# A helical minibinder for 4-carboxymuconolactone decarboxylase

The target is an alphaproteobacterial protein annotated as 4-carboxymuconolactone decarboxylase/3-oxoadipate enol-lactonase, and the sequence used here may be a single domain of it. Its binding site consists of two helical stretches and a short loop, where nonpolar side chains lie among charged ones.

Target sequence: MGDFSFSPENPERAARGDAMVQALLGMEALPPVTPLRAAGRDFVFSEVWSRPGLDRRSRLWITLACVCAARSPIAMQTYVRAALRAGDVTMPELREFALHFAVFQGFPKGAEVDAMLDGLETEAAG

Starting binder, 73 residues: SSFIDFKTKELEEEYEALAEEMEAALEELAELYAQLPHSSDVKEIAEIEAAIDEVFDEIDAIEEKMQEVLARN

Modelled complex:
Amino acid sequence: MGDFSFSPENPERAARGDAMVQALLGMEALPPVTPLRAAGRDFVFSEVWSRPGLDRRSRLWITLACVCAARSPIAMQTYVRAALRAGDVTMPELREFALHFAVFQGFPKGAEVDAMLDGLETEAAG
Amino acid sequence: SSFIDFKTKELEEEYEALAEEMEAALEELAELYAQLPHSSDVKEIAEIEAAIDEVFDEIDAIEEKMQEVLARN
């Protein structure tokens, strides 16, 4: 049983992680129920996204490249929608990202990103 | 039309047919992504995600065929 503790050892660290999940993904941060999710809250979202060596916008572009290369449909759309809503990126910038991504990942994968953006624009218009 | 110089009309027509298939697949993909933001049913979301994964497989198959046409050019 219980060597796992999902209660935060440092409540301020956990609170920063919850706030970053809301800021980046636009989602309610749920209490973690696994060690991976706890590490996500307490390290990834609480600390990595806030480290000074790269700004949030730069980290966002890297993250988008990774999730698009992995073809994670929910992650792709979640990050893009939240970034657009927060004003962290613009649609013209995302179209440039799709082109740049295609150069390094292949044009079919770039076209997939372009199609996701088409879907978001169709939703917004509709 | 393609920016590729094809040795024969037959190769060009084969490539263009595949390009049309690719465009249709990408249009289907865009429609599936447009549906995700409006779904709140976990089962429906999983079905849409599975449909997207199937389109990814179709795109991979079309790309492979296009590369085979280019290899014969």
């Amino acid at each position: 049983m219980g060597d796992f503790s999902f209660s935060p050892e440092n409540p301020e660290r956990a609170a920063r992680g919850d706030a970053m999940v809301q800021a980046l993904l636009g989602m309610e941060a749920l209490p973690p129920v696994t060690p991976l999710r706890a590490a996500g809250r307490d390290f990834v979202f609480s600390e990595v996204w806030s480290r000074p060596g790269l700004d949030r916008r730069s980290r966002l572009w890297i993250t988008l490249a990774c999730v698009c290369a992995a073809r994670s449909p929910i992650a792709m759309q979640t990050y893009v929608r939240a970034a657009l809503r927060a004003g962290d990126v613009t649609m013209p910038e995302l179209r440039e990202f799709a082109l740049h991504f295609a150069v390094f990942q292949g044009f079919p994968k770039g076209a997939e990103v372009d199609a996701m953006l088409d879907g978001l624009e169709t939703e917004a218009a509709g | 039309s393609s920016f590729i110089d094809f040795k024969t009309k037959e190769l060009e027509e084969e490539y263009e047919a595949l390009a049309e298939e690719m465009e249709a697949a990408l249009e289907e993909l865009a429609e599936l992504y447009a549906q995700l933001p409006h779904s709140s049913d976990v089962k429906e979301i999983a079905e849409i995600e599975a449909a997207i994964d199937e389109v990814f497989d179709e795109i991979d198959a079309i790309e492979e065929k296009m590369q085979e046409v280019l290899a014969r050019n």

One side of the target's site runs from loop residue R71 through P73, I74 and Q77 to R81. The other runs from P108 through E112, A115 and G119 to E123. Binder helix 1 meets this surface with residues between L26 and H38, and helix 2 with residues between E49 and E63.

Every structure described here is a model, and each effect on binding comes from a calculation on the interface rather than from an experiment. Each step mutates the running best, which is replaced only when a variant ranks better.

## The helix 1 face and its helix 2 neighbors

Step 1 makes the binder mutation A34->H, which ranks about the same as the starting design. Alanine touches target G119, whereas histidine also hydrogen bonds to the G119 backbone and reaches T122 and E123. Binder Y33 gains packing against target Q77, but binder P37 loses touch with E123. The rearrangement brings no net predicted benefit, so alanine stays.

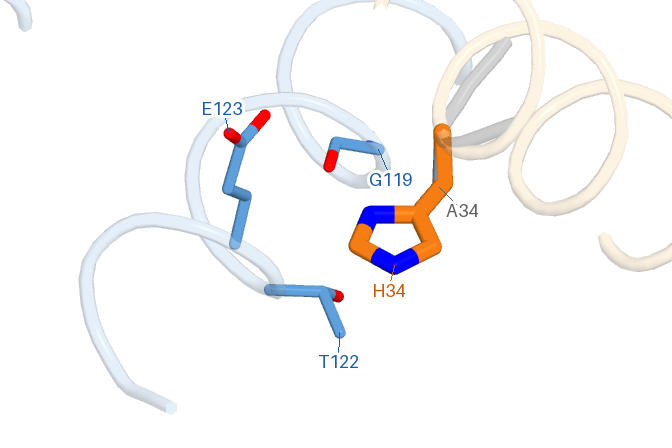
A34->H beside target G119, T122 and E123, with the old side chain in gray, the new one in orange and target residues in blue. Only one of the repeated predictions is pictured each time, with dashes for its possible hydrogen bonds; the text goes by what most predictions agree on, which may be fewer bonds.

Step 2, F56->W in helix 2, is computed to be strongly unfavorable. The phenylalanine rests against target R71 and E112. A larger ring may not fit there, but the variant cannot be placed reliably on the target, so this remains an inference.

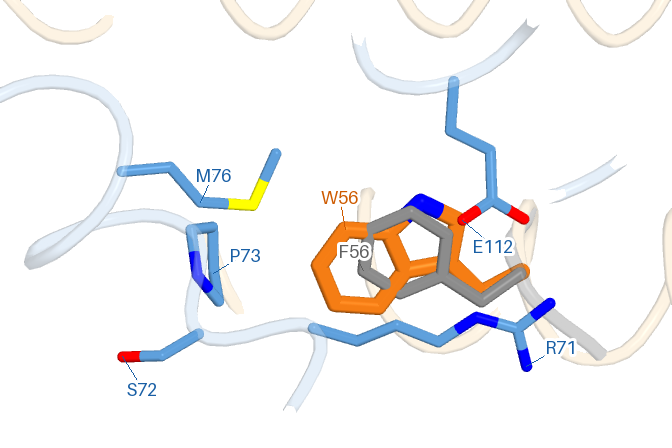
F56->W with target R71, S72, P73, M76 and E112.

In step 3, the L26->I variant is predicted to bind more weakly. This helix 1 leucine contacts target A111 and E112. Isoleucine is the same size but branches nearer the backbone, which may suit the helix or its packing less well. No dependable model of the complex is available to check this.

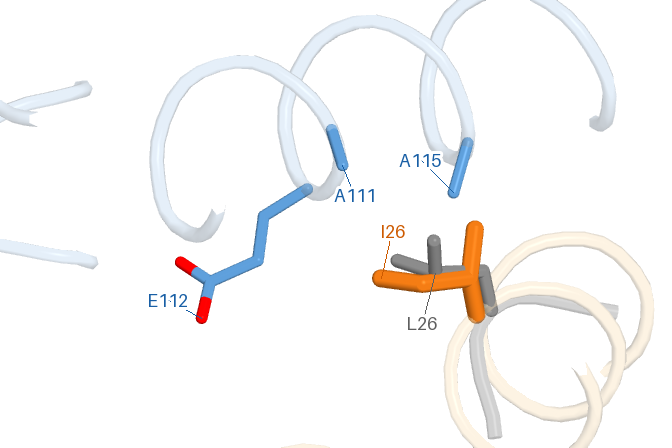
L26->I near target A111, E112 and A115.

Step 4 combines A34->L with I52->M and ranks worse. In the running best, A34 meets target G119, and I52 in helix 2 meets target P73. The variant's binding geometry is uncertain, and the loss cannot be assigned to either mutation alone.

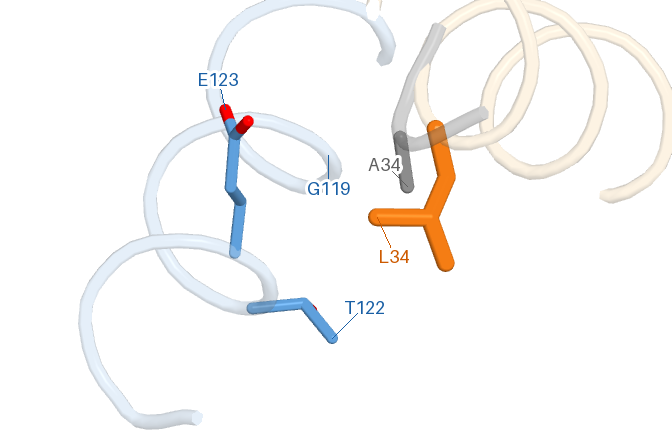
A34->L beside target G119, T122 and E123.

Step 5 introduces P37->A near the end of helix 1 and is computed to be favorable. Proline lies against target Q77, R81 and E123. Alanine keeps the E123 contact while its backbone hydrogen bonds to Q77 and R81, and binder I45 now reaches target I74. Proline restricts the backbone and lacks an amide hydrogen, so removing it plausibly lets the helix end settle against these polar partners. A37 is carried forward.

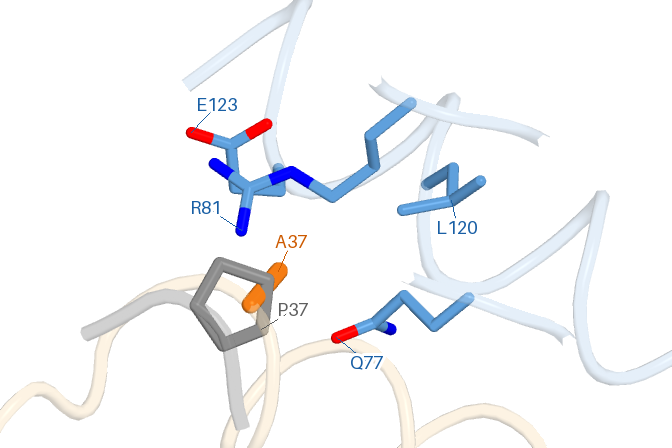
P37->A among target Q77, R81, L120 and E123.

## In and around the R71, P73 and E112 patch

With F56->D, step 6 ranks worse than the running best. The ring touches target R71, P73 and E112. Aspartate forms a salt bridge with R71, but gives up P73 and puts negative charge beside E112. Binder I59 also loses its E112 contact. The salt bridge and gains elsewhere, including a hydrogen bond from binder Y33 to E112, apparently cannot make up for the lost ring.

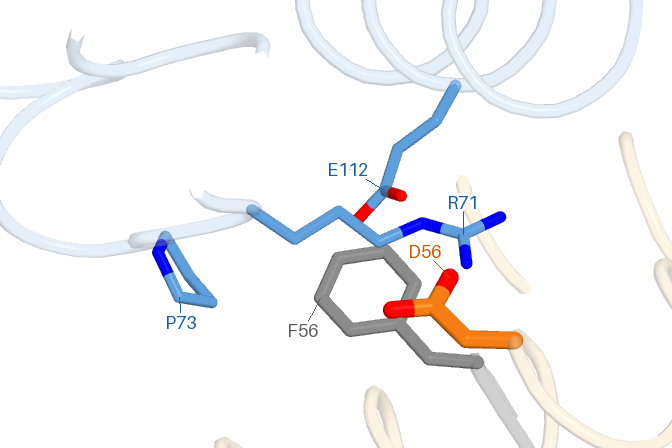
F56->D with target R71, P73 and E112.

Step 7, V42->I, leaves predicted binding essentially unchanged. Neither side chain makes a lasting contact with the target from this helix 2 position, which is consistent with an extra carbon mattering little. Valine is retained.

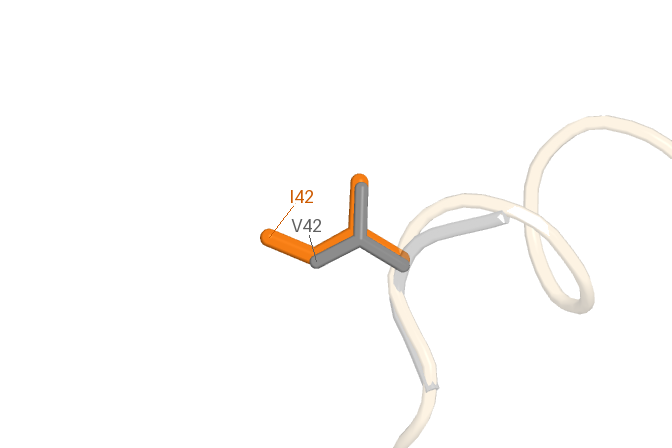
V42->I, with no target residue close enough to be drawn.

Step 8 pairs L29->F with I52->E, and the variant is predicted to bind much more weakly. Binder L29 lies against target E112 and A115, and I52 against P73. Phenylalanine might crowd the first site, while glutamate brings charge to a nonpolar contact at the second. With simultaneous mutations and no trustworthy model of the complex, these possibilities cannot be separated.

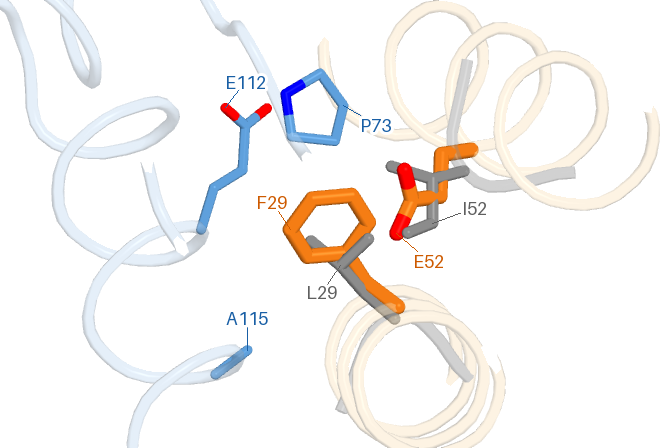
L29->F and I52->E near target P73, E112 and A115.

Step 9 makes D53->Y in helix 2 and ranks better. Aspartate only grazes target P73, whereas tyrosine settles against it, and the backbone of binder F56 gains a hydrogen bond to target R71. Aromatic rings often pair well with proline, a likely reason for the improvement. The running best now carries A37 and Y53.

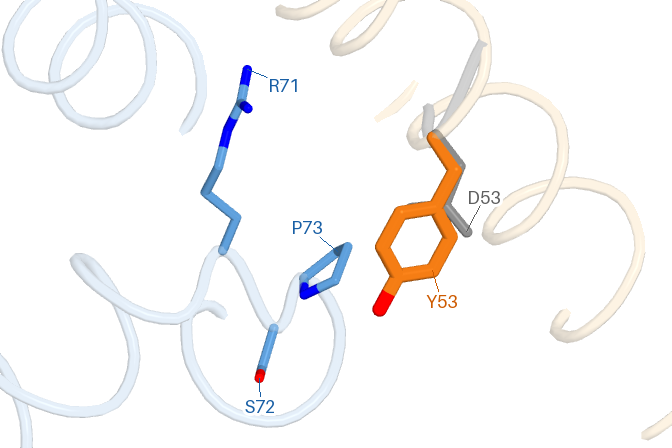
D53->Y beside target R71, S72 and P73.

## The middle of the helix 1 face

In step 10, L26->W and A30->Y together are computed to be strongly unfavorable. The original side chains meet target A111 and A115, respectively. Such small target residues allow helices to approach closely, and bulky rings may prevent that approach. The variant has no reliable placement, however, and neither mutation is tested alone.

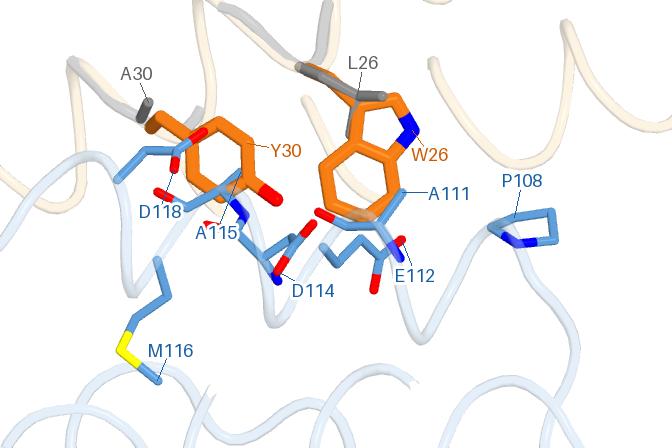
L26->W and A30->Y, with the variant laid onto the earlier design's pose, near target residues including P108, A111, A115 and D118.

Step 11, Y33->S, ranks level with the running best. Tyrosine touches target P73 and M116, and its backbone hydrogen bonds to Q77. Serine keeps that bond and the M116 contact, and adds hydrogen bonds to Q77 and the M116 backbone. Binder positions 33 and 56 both lose P73, while L26, L29 and Y53 gain other contacts. These gains may offset the lost packing. Y33 stays.

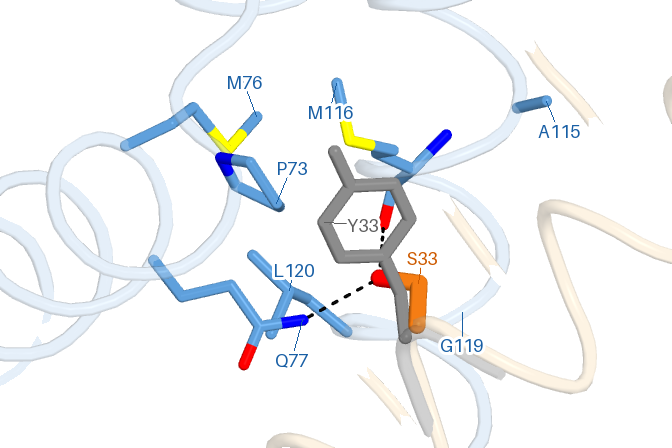
Y33->S among target residues including P73, Q77 and M116.

## Helix 2 against P73

Step 12 introduces I52->Y and ranks far worse. Both side chains contact target P73, but the variant loses the hydrogen bond between the binder's F56 backbone and target R71. The larger residue may displace helix 2, although the contacts alone do not explain so large a drop.

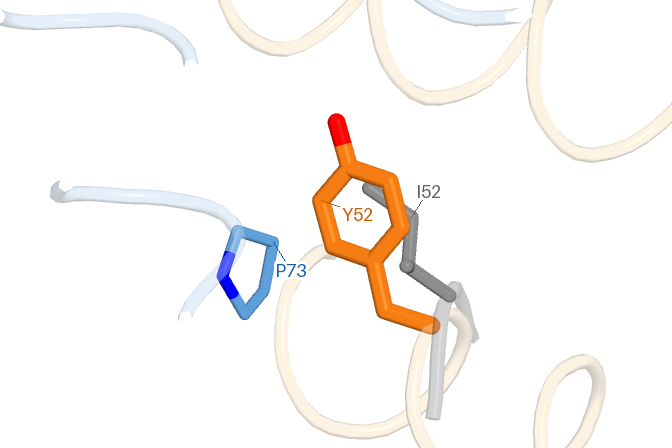
I52->Y next to target P73.

Y53->A, in step 13, is computed to be unfavorable. Alanine no longer holds contact with target P73, and the bond from the F56 backbone to target R71 disappears. Both features arrive with tyrosine in step 9, which suggests that the benefit there comes from adding the ring and not merely from removing aspartate.

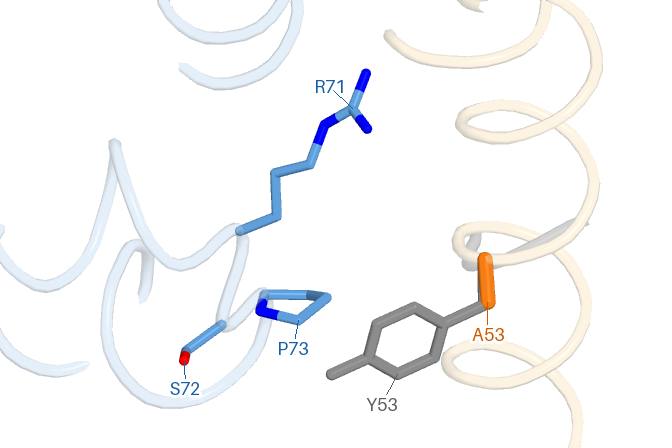
Y53->A near target R71, S72 and P73.

In step 14, the F56->I variant is predicted to bind much more weakly. Isoleucine keeps contact with target E112 but loses R71 and P73, along with the backbone hydrogen bond to R71. Binder I59 shifts from target E112 to P108, and new contacts from binder A30 and Y53 do not compensate. Taken with the tryptophan and aspartate variants, this suggests that the position depends on phenylalanine's particular size and flat shape.

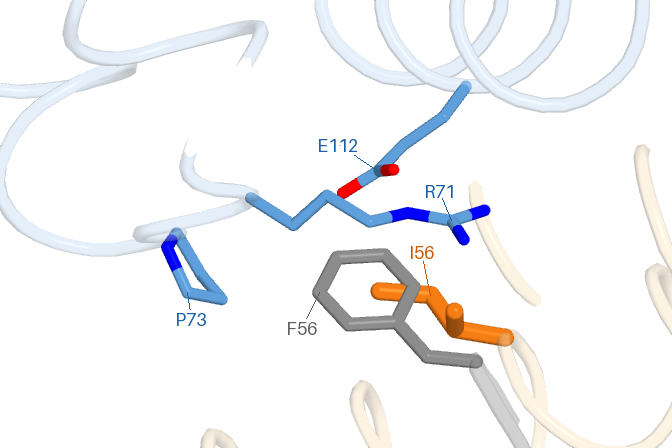
F56->I with target R71, P73 and E112.

## The edges of the site

Step 15, A34->K, is computed to be roughly neutral. Lysine keeps the contact with target G119 and extends to T122, but forms no salt bridge with nearby E123. As with histidine, longer reach does not improve the ranking, and the running best is unchanged.

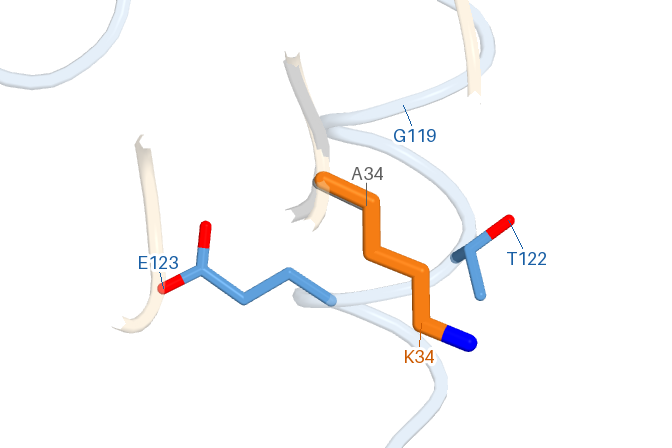
A34->K beside target G119, T122 and E123.

Step 16 combines A34->Y with E63->V, giving a variant predicted to bind more tightly. Tyrosine trades the contact with target G119 for T122 and E123. In helix 2, valine touches target P108 just as glutamate does, but offers it an uncharged, nonpolar partner. Either mutation or both could account for the gain, and both are kept.

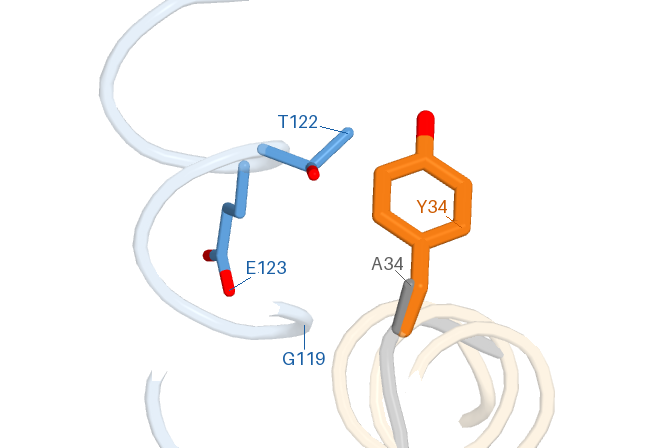
A34->Y beside target G119, T122 and E123.

## The whole interface

The best design overall carries A34->Y, P37->A, D53->Y and E63->V. It ranks far better than the start, and its interface is predicted with confidence.

Final binder: SSFIDFKTKELEEEYEALAEEMEAALEELAELYYQLAHSSDVKEIAEIEAAIYEVFDEIDAIVEKMQEVLARN

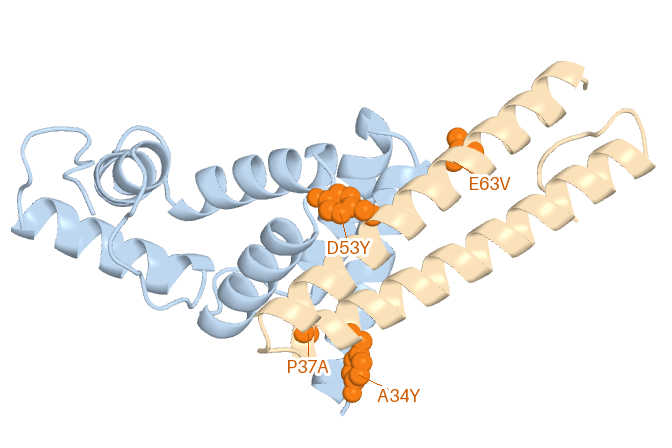
The final complex, with the target in pale blue, the binder in pale orange and side chains that differ from the start as orange spheres.

On binder helix 2, the predictions favor a nonpolar cluster around target P73: isoleucine at 52, tyrosine at 53 and phenylalanine at 56, which also spans R71 and E112. Tyrosine at 52, alanine at 53 and every replacement tried at 56 rank worse, even one that adds a salt bridge. Binder D60 pairs with target R71 in the model, though its contribution is untested.

On helix 1, the predictions favor leucine at 26 and alanine at 37, where the backbone can hydrogen bond to target Q77 and R81. They also support keeping L29 and A30 and avoiding large aromatics against target A111 and A115, although that evidence comes from paired mutations. Position 33 accepts either tyrosine's packing or serine's hydrogen bonds. At the edges, position 34 tolerates several side chains, and the best-ranked combination has tyrosine there with valine at 63.